# A nanobody on the loops of a protein-tyrosine-phosphatase

The surface covered by this nanobody belongs to a protein-tyrosine-phosphatase from Burkholderiaceae. It consists mostly of loops, with a few helical residues, and mixes nonpolar side chains with charges of both signs.

Target sequence: MNTILVICTANVCRSPMAEALFKQALPSLRVLSAGIDAVPGMRADPRVVALLESEGLYVGEHRSQQLFSWMIEAAYPVLVMSERQKRVVEHRHPAARGRVFRLLEECDISDPYKKGAEAYRVTHSNICEGVERWSWHLSRLEAEAKSGVCA

Starting nanobody: QVQLQESGGGLVQAGGSLRLSCTASGRGISIYAAGWFRQAPGKEREFVATVIDDDDYTDYADSVKGRFTISRDNAKNTVYLQMNSLKPEDTAVYYCAAYIYHEYDLDEMYLYWGQGTQVTVSS

Modelled complex:
Amino acid sequence: MNTILVICTANVCRSPMAEALFKQALPSLRVLSAGIDAVPGMRADPRVVALLESEGLYVGEHRSQQLFSWMIEAAYPVLVMSERQKRVVEHRHPAARGRVFRLLEECDISDPYKKGAEAYRVTHSNICEGVERWSWHLSRLEAEAKSGVCA
Amino acid sequence: QVQLQESGGGLVQAGGSLRLSCTASGRGISIYAAGWFRQAPGKEREFVATVIDDDDYTDYADSVKGRFTISRDNAKNTVYLQMNSLKPEDTAVYYCAAYIYHEYDLDEMYLYWGQGTQVTVSS
């Protein structure tokens, strides 16, 4: 089973949003999210919940979880929101090196907290773009693997 | 450096009440989210209650729902746990945890834990 792992700091804002969007885009794949420094069992940020609900995506069952090495070992890709998060994950989990990528290749996805309502929309838009690019990439890899082998 | 200090623990008879406080010390900080956790001897630490943001967006463990109330006072950087109808099985060390932003770096938040406060409920 191919697992997509998305990571942010607390697993309450950006990574639950990305998880929901990946589950929508790639329903046949397992998607997990976790936090670099997570307090287990927290619900998703209420502004994220409201934003996703306006799009028909429901994360009311989300409970934050701490990142562990076994999640990284079971996943490809391992996706983070920023270069700083990439460095922290690779430092704390040596098995992660070479397997961790920013969700958007060219820029960090900012934490929208206390930056106003528009910041939540910008973060959401950036996450959507990253999810779309990764979903297209993963779909092409799947297609290429099947075309190389006569089923 | 930010520190979380719990207070308000102690010995109380079953059916009684206690209010725990958790105060974040430090200049130019704000609490994004906070929670209370507890650990009884020989058991794993368990979730009790959480609150996110300035709203009363709260959640509770089933074992405390209806008896415990989490709240916060952002002007004092303090989080409270009101514990009513206490039972002997509520006996544990209670820990506060909080995600805190520093005024100079709203792109980064940091997780802090308190040192714990003992709650003992006698029958």

Residues are numbered sequentially along each chain, not by an antibody scheme. Target residues are marked as such, and all others belong to the binder. Every structure and outcome here was predicted rather than measured, and real binding may differ. Each variant was built on the running best and compared with it.

## 1. I31L/I52L/Y101L

In the starting design, I31 in CDR1 grazed target Y113, and I52 in CDR2 rested on target M42 and P46. Y101 in CDR3 lay against target Y113 and hydrogen-bonded to target D111.

Predicted binding was reduced. L31 remained peripheral, L52 traded target M42 for D45, and L101 kept its packing but could not form the hydrogen bond. Either loss may have mattered.

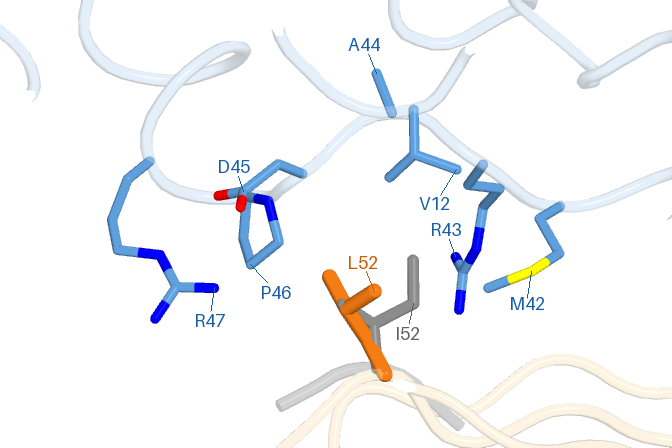
I52L is shown near target M42, D45 and P46, with the old side chain gray, the new one orange and target residues blue. Dashes in these pictures mark polar contacts in a single prediction; the text follows the consensus of the predictions, so the two can differ.

## 2. I52Y/Y57D

I52 was substituted again, along with Y57 in CDR2, which lay on target R43 and P46 and hydrogen-bonded to the arginine.

The pair was expected to hurt. Y52 added a hydrogen bond to the backbone of target R43, and D57 formed a salt bridge with its side chain, while D53 lost its hydrogen bond to target Y113. These mostly favorable-looking changes did not explain the decline.

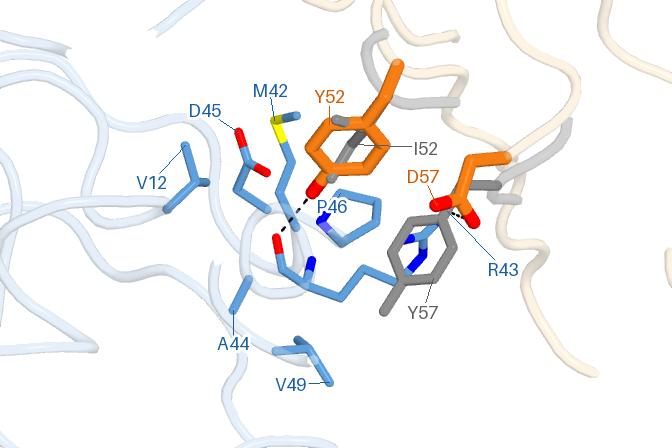
I52Y and Y57D are shown with target M42, R43 and P46.

## 3. I52W/H102L/M109P

This variant altered I52, on target M42 and P46, and two CDR3 residues: H102, which had no stable contact, and M109, which touched target T9.

Predicted binding was improved, and the variant became the running best. W52 spread across target V12, M42, A44, D45 and P46, while L102 stayed free and P109 remained on target T9. The broad indole plausibly covered this shelf better, though the other substitutions may have contributed.

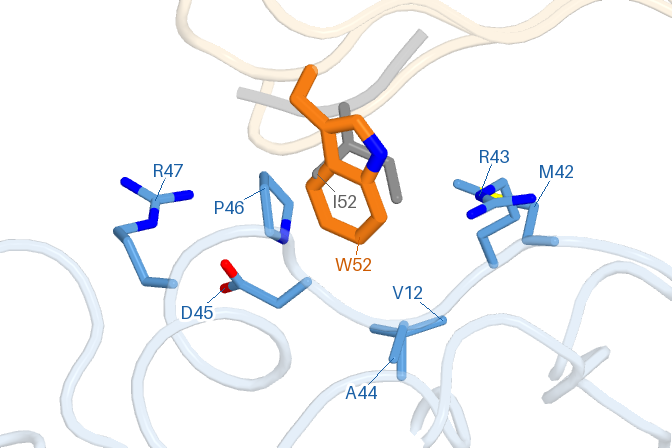
I52W is shown with target V12, M42, A44, D45 and P46.

## 4. D53P/Y99W

D53 in CDR2 formed a salt bridge with target R47. Y99 in CDR3 lay along target A10, A38, V39 and M42, hydrogen-bonding to the backbone of target A10 and V39.

The variant was far less likely to bind, by the model, which could not place it reliably. Proline removed a charge and restricts the backbone, and tryptophan may have been too bulky, but no contacts were available to test either idea.

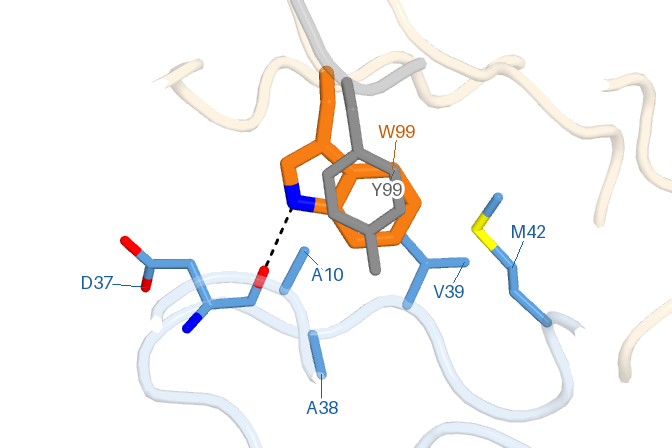
Y99W is shown near target A10, D37, A38, V39 and M42.

## 5. Y32D/D53E

Y32 in CDR1 covered target V12, D45 and Y113 and hydrogen-bonded to target D45. D53 was paired with target R47.

These substitutions were predicted to weaken binding greatly. E53 preserved the salt bridge, but D32 left target V12 and D45 and sat close to target D111. Lost aromatic packing and repulsion between carboxylates were the likely costs.

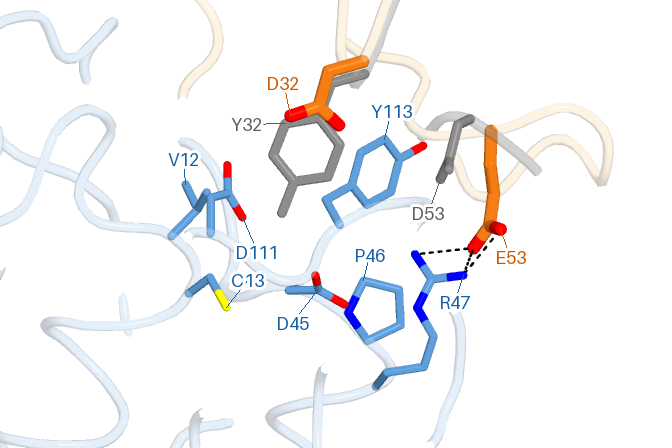
Y32D and D53E are shown with target V12, D45, R47, D111 and Y113.

## 6. Y57N/Y104D

By now Y57 touched only target P46, and Y104 in CDR3 had no lasting contact.

The variant was expected to be a stronger binder and became the running best. N57 still touched target P46, D104 stayed free, and L106 gained a backbone hydrogen bond to target K115. An indirect adjustment of CDR3 may have helped, but the contacts left the cause uncertain.

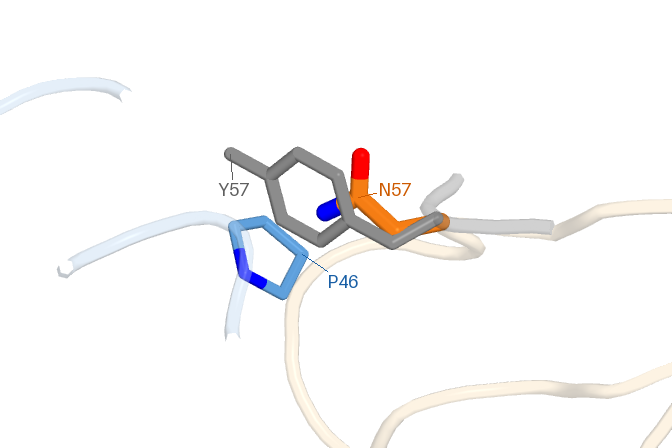
Y57N is shown beside target P46.

## 7. N57R/Y101D/P109L

N57 rested on target P46 and P109 on target T9. Y101 lay against target D111 and Y113, hydrogen-bonding to the aspartate.

Predicted binding was sharply reduced. R57 kept its contact, D101 retained only target Y113, and L109 moved to target D111 and Y113. D105 lost its salt bridge to target R84, and L106 its hold on target Y113 and K115, suggesting that CDR3 had shifted. A carboxylate was probably a poor substitute for a hydrogen-bond donor facing an acid.

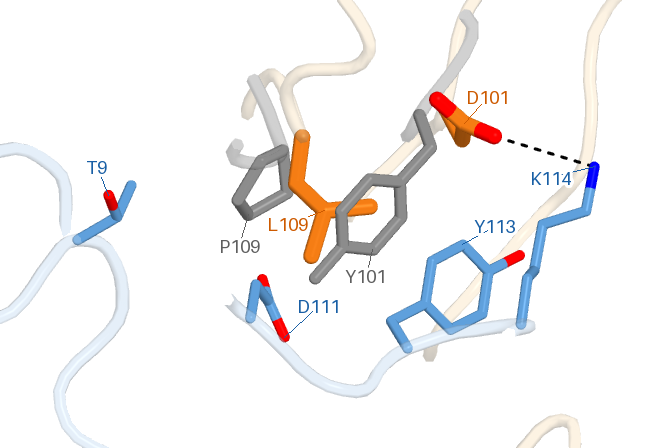
Y101D and P109L are shown with target T9, D111 and Y113.

## 8. I31V/D59S/Y99N

I31 brushed target Y113, and D59 in CDR2 formed a salt bridge with target R43. Y99 lay on target A10, V39 and M42 and bonded to the backbone of target D37 and V39.

The combination was expected to hurt badly. V31 had no stable contact, S59 lost the salt bridge, and N99 kept only the bond to target D37. Losing both an ion pair and a ring's packing probably accounted for the drop.

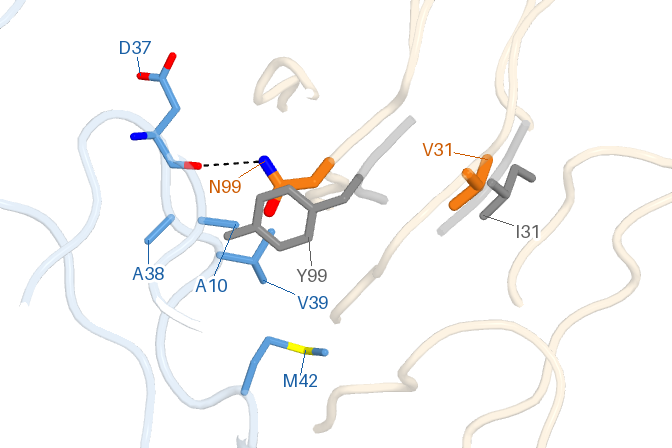
Y99N and I31V are shown with target A10, D37, V39 and M42.

## 9. Y99H/D105E/L111M

All three sites lay in CDR3: Y99 on the patch around target V39, D105 paired with target R84, and L111 against target D37 and V39.

By the model, this variant was less likely to bind. H99 lost target M42 and the bond to target D37, and E105 no longer engaged the target, although M111 added target A38. The smaller, more polar ring and the broken salt bridge were both plausible causes.

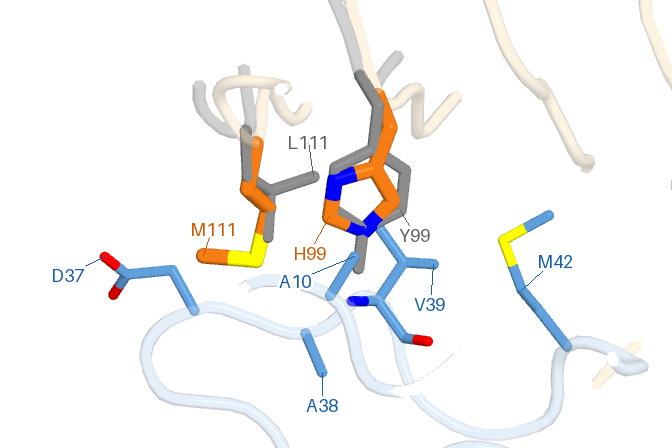
Y99H and L111M are shown with target A10, D37, A38, V39 and M42.

## 10. S30T/D107N/P109W

S30 in CDR1 hydrogen-bonded to target Y113 and K114. In CDR3, D107 formed a salt bridge with target K115, and P109 touched target T9.

A much weaker binder was expected. T30 lost its hydrogen bonds, N107 offered target K115 only a neutral hydrogen bond, and W109 moved onto target A10, V12 and D111. The added bulk apparently did not repay the lost polar interactions.

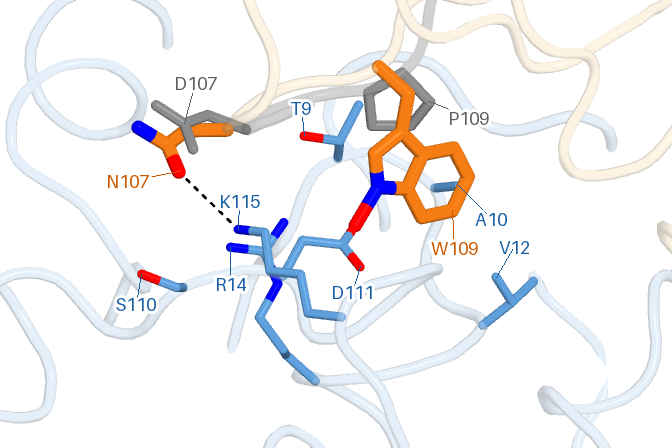
P109W and D107N are shown with target T9, A10, V12, D111 and K115.

## 11. D59W/L106E

D59 was paired with target R43. L106 in CDR3 lay on target Y113 and bonded through its backbone to target K115.

Predicted binding fell steeply. W59 touched target R43 without balancing its charge, and E106 left target Y113 and merely skimmed K115. Both losses probably counted, and placing an acid near a lysine did not produce a salt bridge.

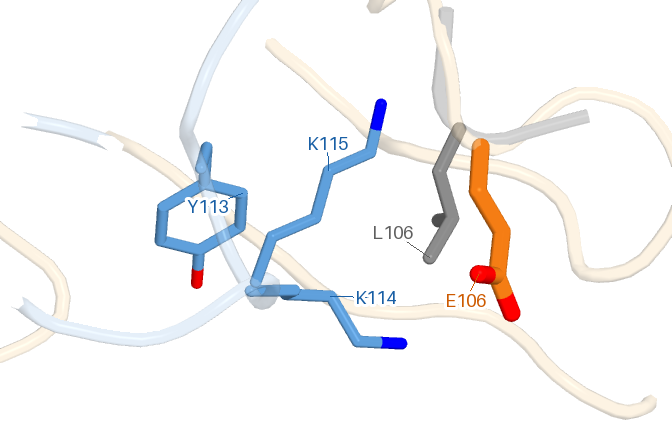
L106E is shown with target Y113, K114 and K115.

## 12. W52M/D53Y/L111K

W52 covered the shelf between target V12 and P46, D53 paired with target R47, and L111 lay on target D37 and V39.

The substitutions were predicted to weaken binding severely. M52 retained only target P46, and Y53 replaced the salt bridge with hydrogen bonds to target D45 and R47. K111 gained a salt bridge to target D37, which seemingly could not offset the losses in CDR2.

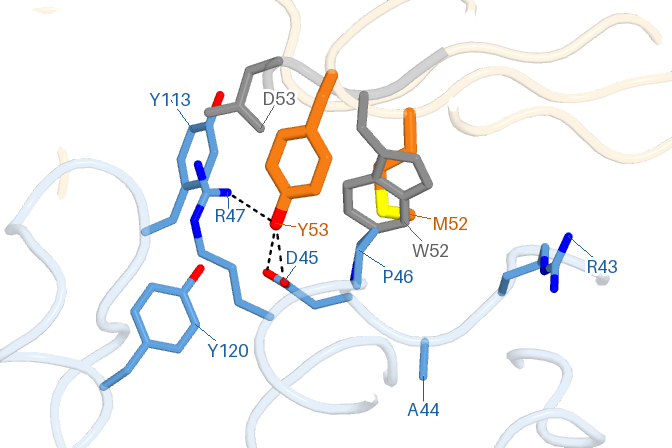
W52M and D53Y are shown with target A44, D45, P46, R47 and Y113.

## 13. A33L/D55G

A33 in CDR1 scarcely reached target M42, and D55 in CDR2 had no stable contact.

The pair was expected to help, and the variant became the running best. L33 packed against target M42, as did framework residues F37 and F47, while W52 and Y99 gave up that contact. The methionine may have found a better nonpolar seat, although G55, still away from the target, could have eased the loop's shape.

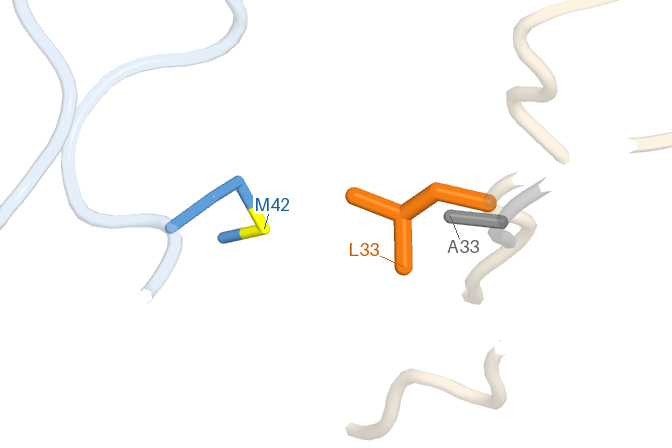
A33L is shown beside target M42.

## 14. Y99I/Y110N

Y99 lay on target A10 and V39 and bonded to the backbone of target D37 and V39. Y110 in CDR3 hydrogen-bonded to target R84.

This variant was expected to be a weaker binder. I99 kept the packing without the hydrogen bonds, and N110 lost touch with the target. Isoleucine may have fitted less well than a flat ring, and asparagine was probably too short to reach the arginine.

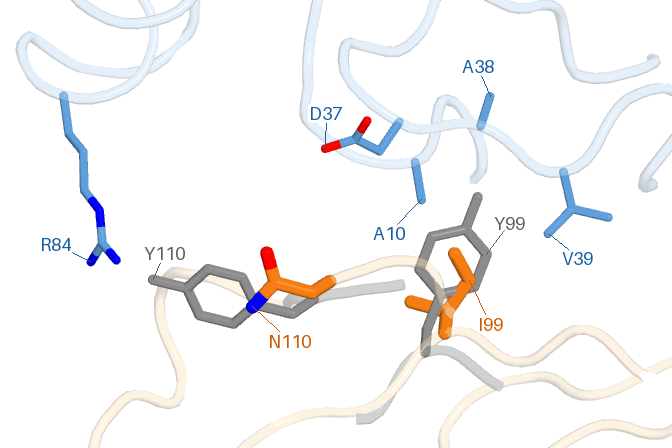
Y99I and Y110N are shown with target A10, D37, V39 and R84.

## 15. N57M/D59M

N57 touched target P46, while D59 lay against target R43 and paired with its charge.

Predicted binding was reduced. Both methionines kept the packing, and the only contact lost was the salt bridge. This pointed to the charge at position 59, though N57M was not tested alone.

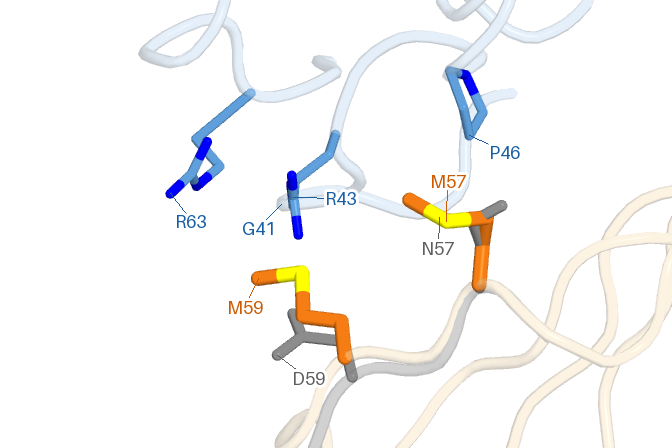
D59M and N57M are shown with target R43 and P46.

## 16. I31L/Y99N/P109V

I31 grazed target Y113, P109 touched target T9, and Y99 lay on target A10 and V39 with its backbone-directed hydrogen bonds.

The model rated this variant less likely to bind. L31 and V109 behaved like their predecessors, but N99 again kept only the bond to target D37. F37 and F47 also left target M42, so removing the ring may have loosened the neighboring nonpolar cluster.

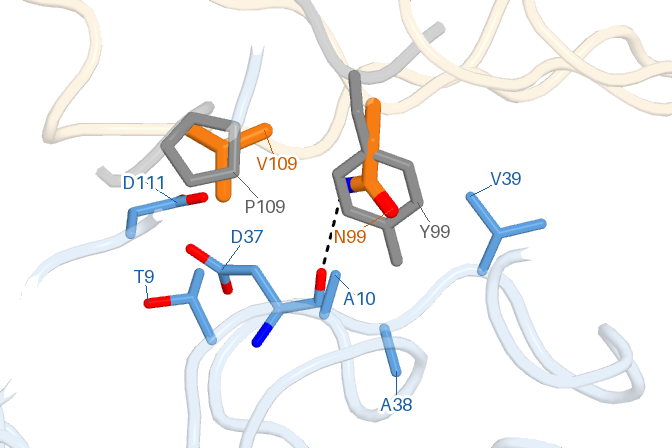
Y99N and P109V are shown with target T9, A10, D37 and V39.

## 17. D53H/D59I

D53 paired with target R47 and touched target Y113, and D59 paired with target R43.

Together the substitutions were predicted to weaken binding greatly. H53 hydrogen-bonded to target R47 and I59 rested on target R43, but both salt bridges were gone. Neutral contacts apparently served these arginines poorly.

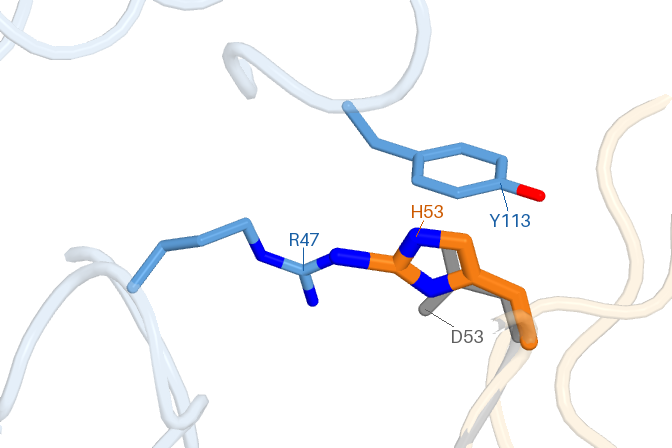
D53H is shown with target R47 and Y113.

## 18. Y99F/D107E

Y99 packed against target A10 and V39 and bonded to the backbone of target D37 and V39. D107 now only brushed target R14, R84, D111 and K115.

Predicted binding was essentially unchanged, and the running best was retained. F99 lost the hydrogen bonds but lay along target A10, D37, A38 and V39. E107 formed a salt bridge with target K115 and hydrogen bonds to target S110 and the D111 backbone. The ring probably mattered more than its hydroxyl, unless the glutamate masked a loss.

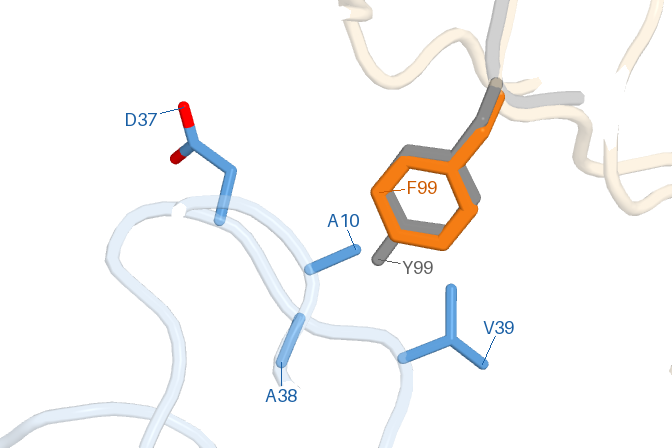
Y99F is shown with target A10, D37, A38 and V39.

## The resulting design

The overall best was variant 13, which carried A33L/I52W/D55G/Y57N/H102L/Y104D/M109P. Its interface was modelled with confidence, and its predicted binding was greatly improved over the start.

Final nanobody: QVQLQESGGGLVQAGGSLRLSCTASGRGISIYLAGWFRQAPGKEREFVATVWDDGDNTDYADSVKGRFTISRDNAKNTVYLQMNSLKPEDTAVYYCAAYIYLEDDLDEPYLYWGQGTQVTVSS

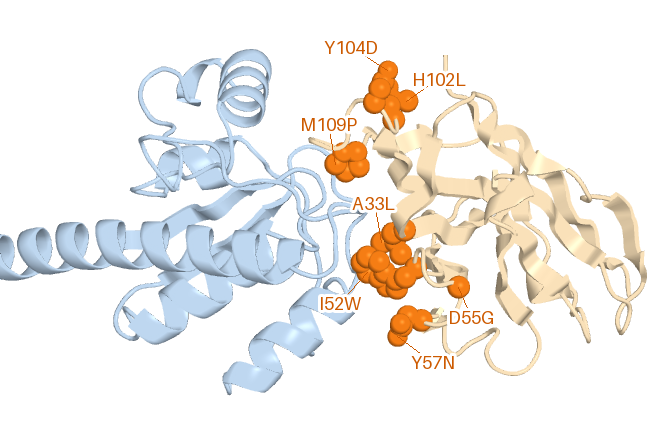
The final complex is shown with the target pale blue, the binder pale orange and the side chains that differ from the start as orange spheres.

## What the predictions favor

Because substitutions came in groups, these preferences are inferences. The predictions favor nonpolar cover for the target's loops: tryptophan at binder position 52 over target V12 and P46, leucine at 33 against target M42, and tyrosine or perhaps phenylalanine at 99 beside target A10 and V39. They also favor keeping Y32 and Y101, whose rings meet target Y113 while they hydrogen-bond to target D45 and D111, respectively.

The target's basic residues appear to want acidic partners, notably D53 for target R47, D59 for target R43 and D105 for target R84. Compact N57 and P109 accompanied predicted gains, without clear individual credit.

The predictions disfavor neutralizing those aspartates, and even variants that lengthened D53 or D105 to glutamate fared worse. They also argue against acids at 32 or 101 near target D111, and against replacing the six-membered ring at 99 with a smaller or bulkier side chain. A new salt bridge did not rescue predicted binding when established packing was sacrificed.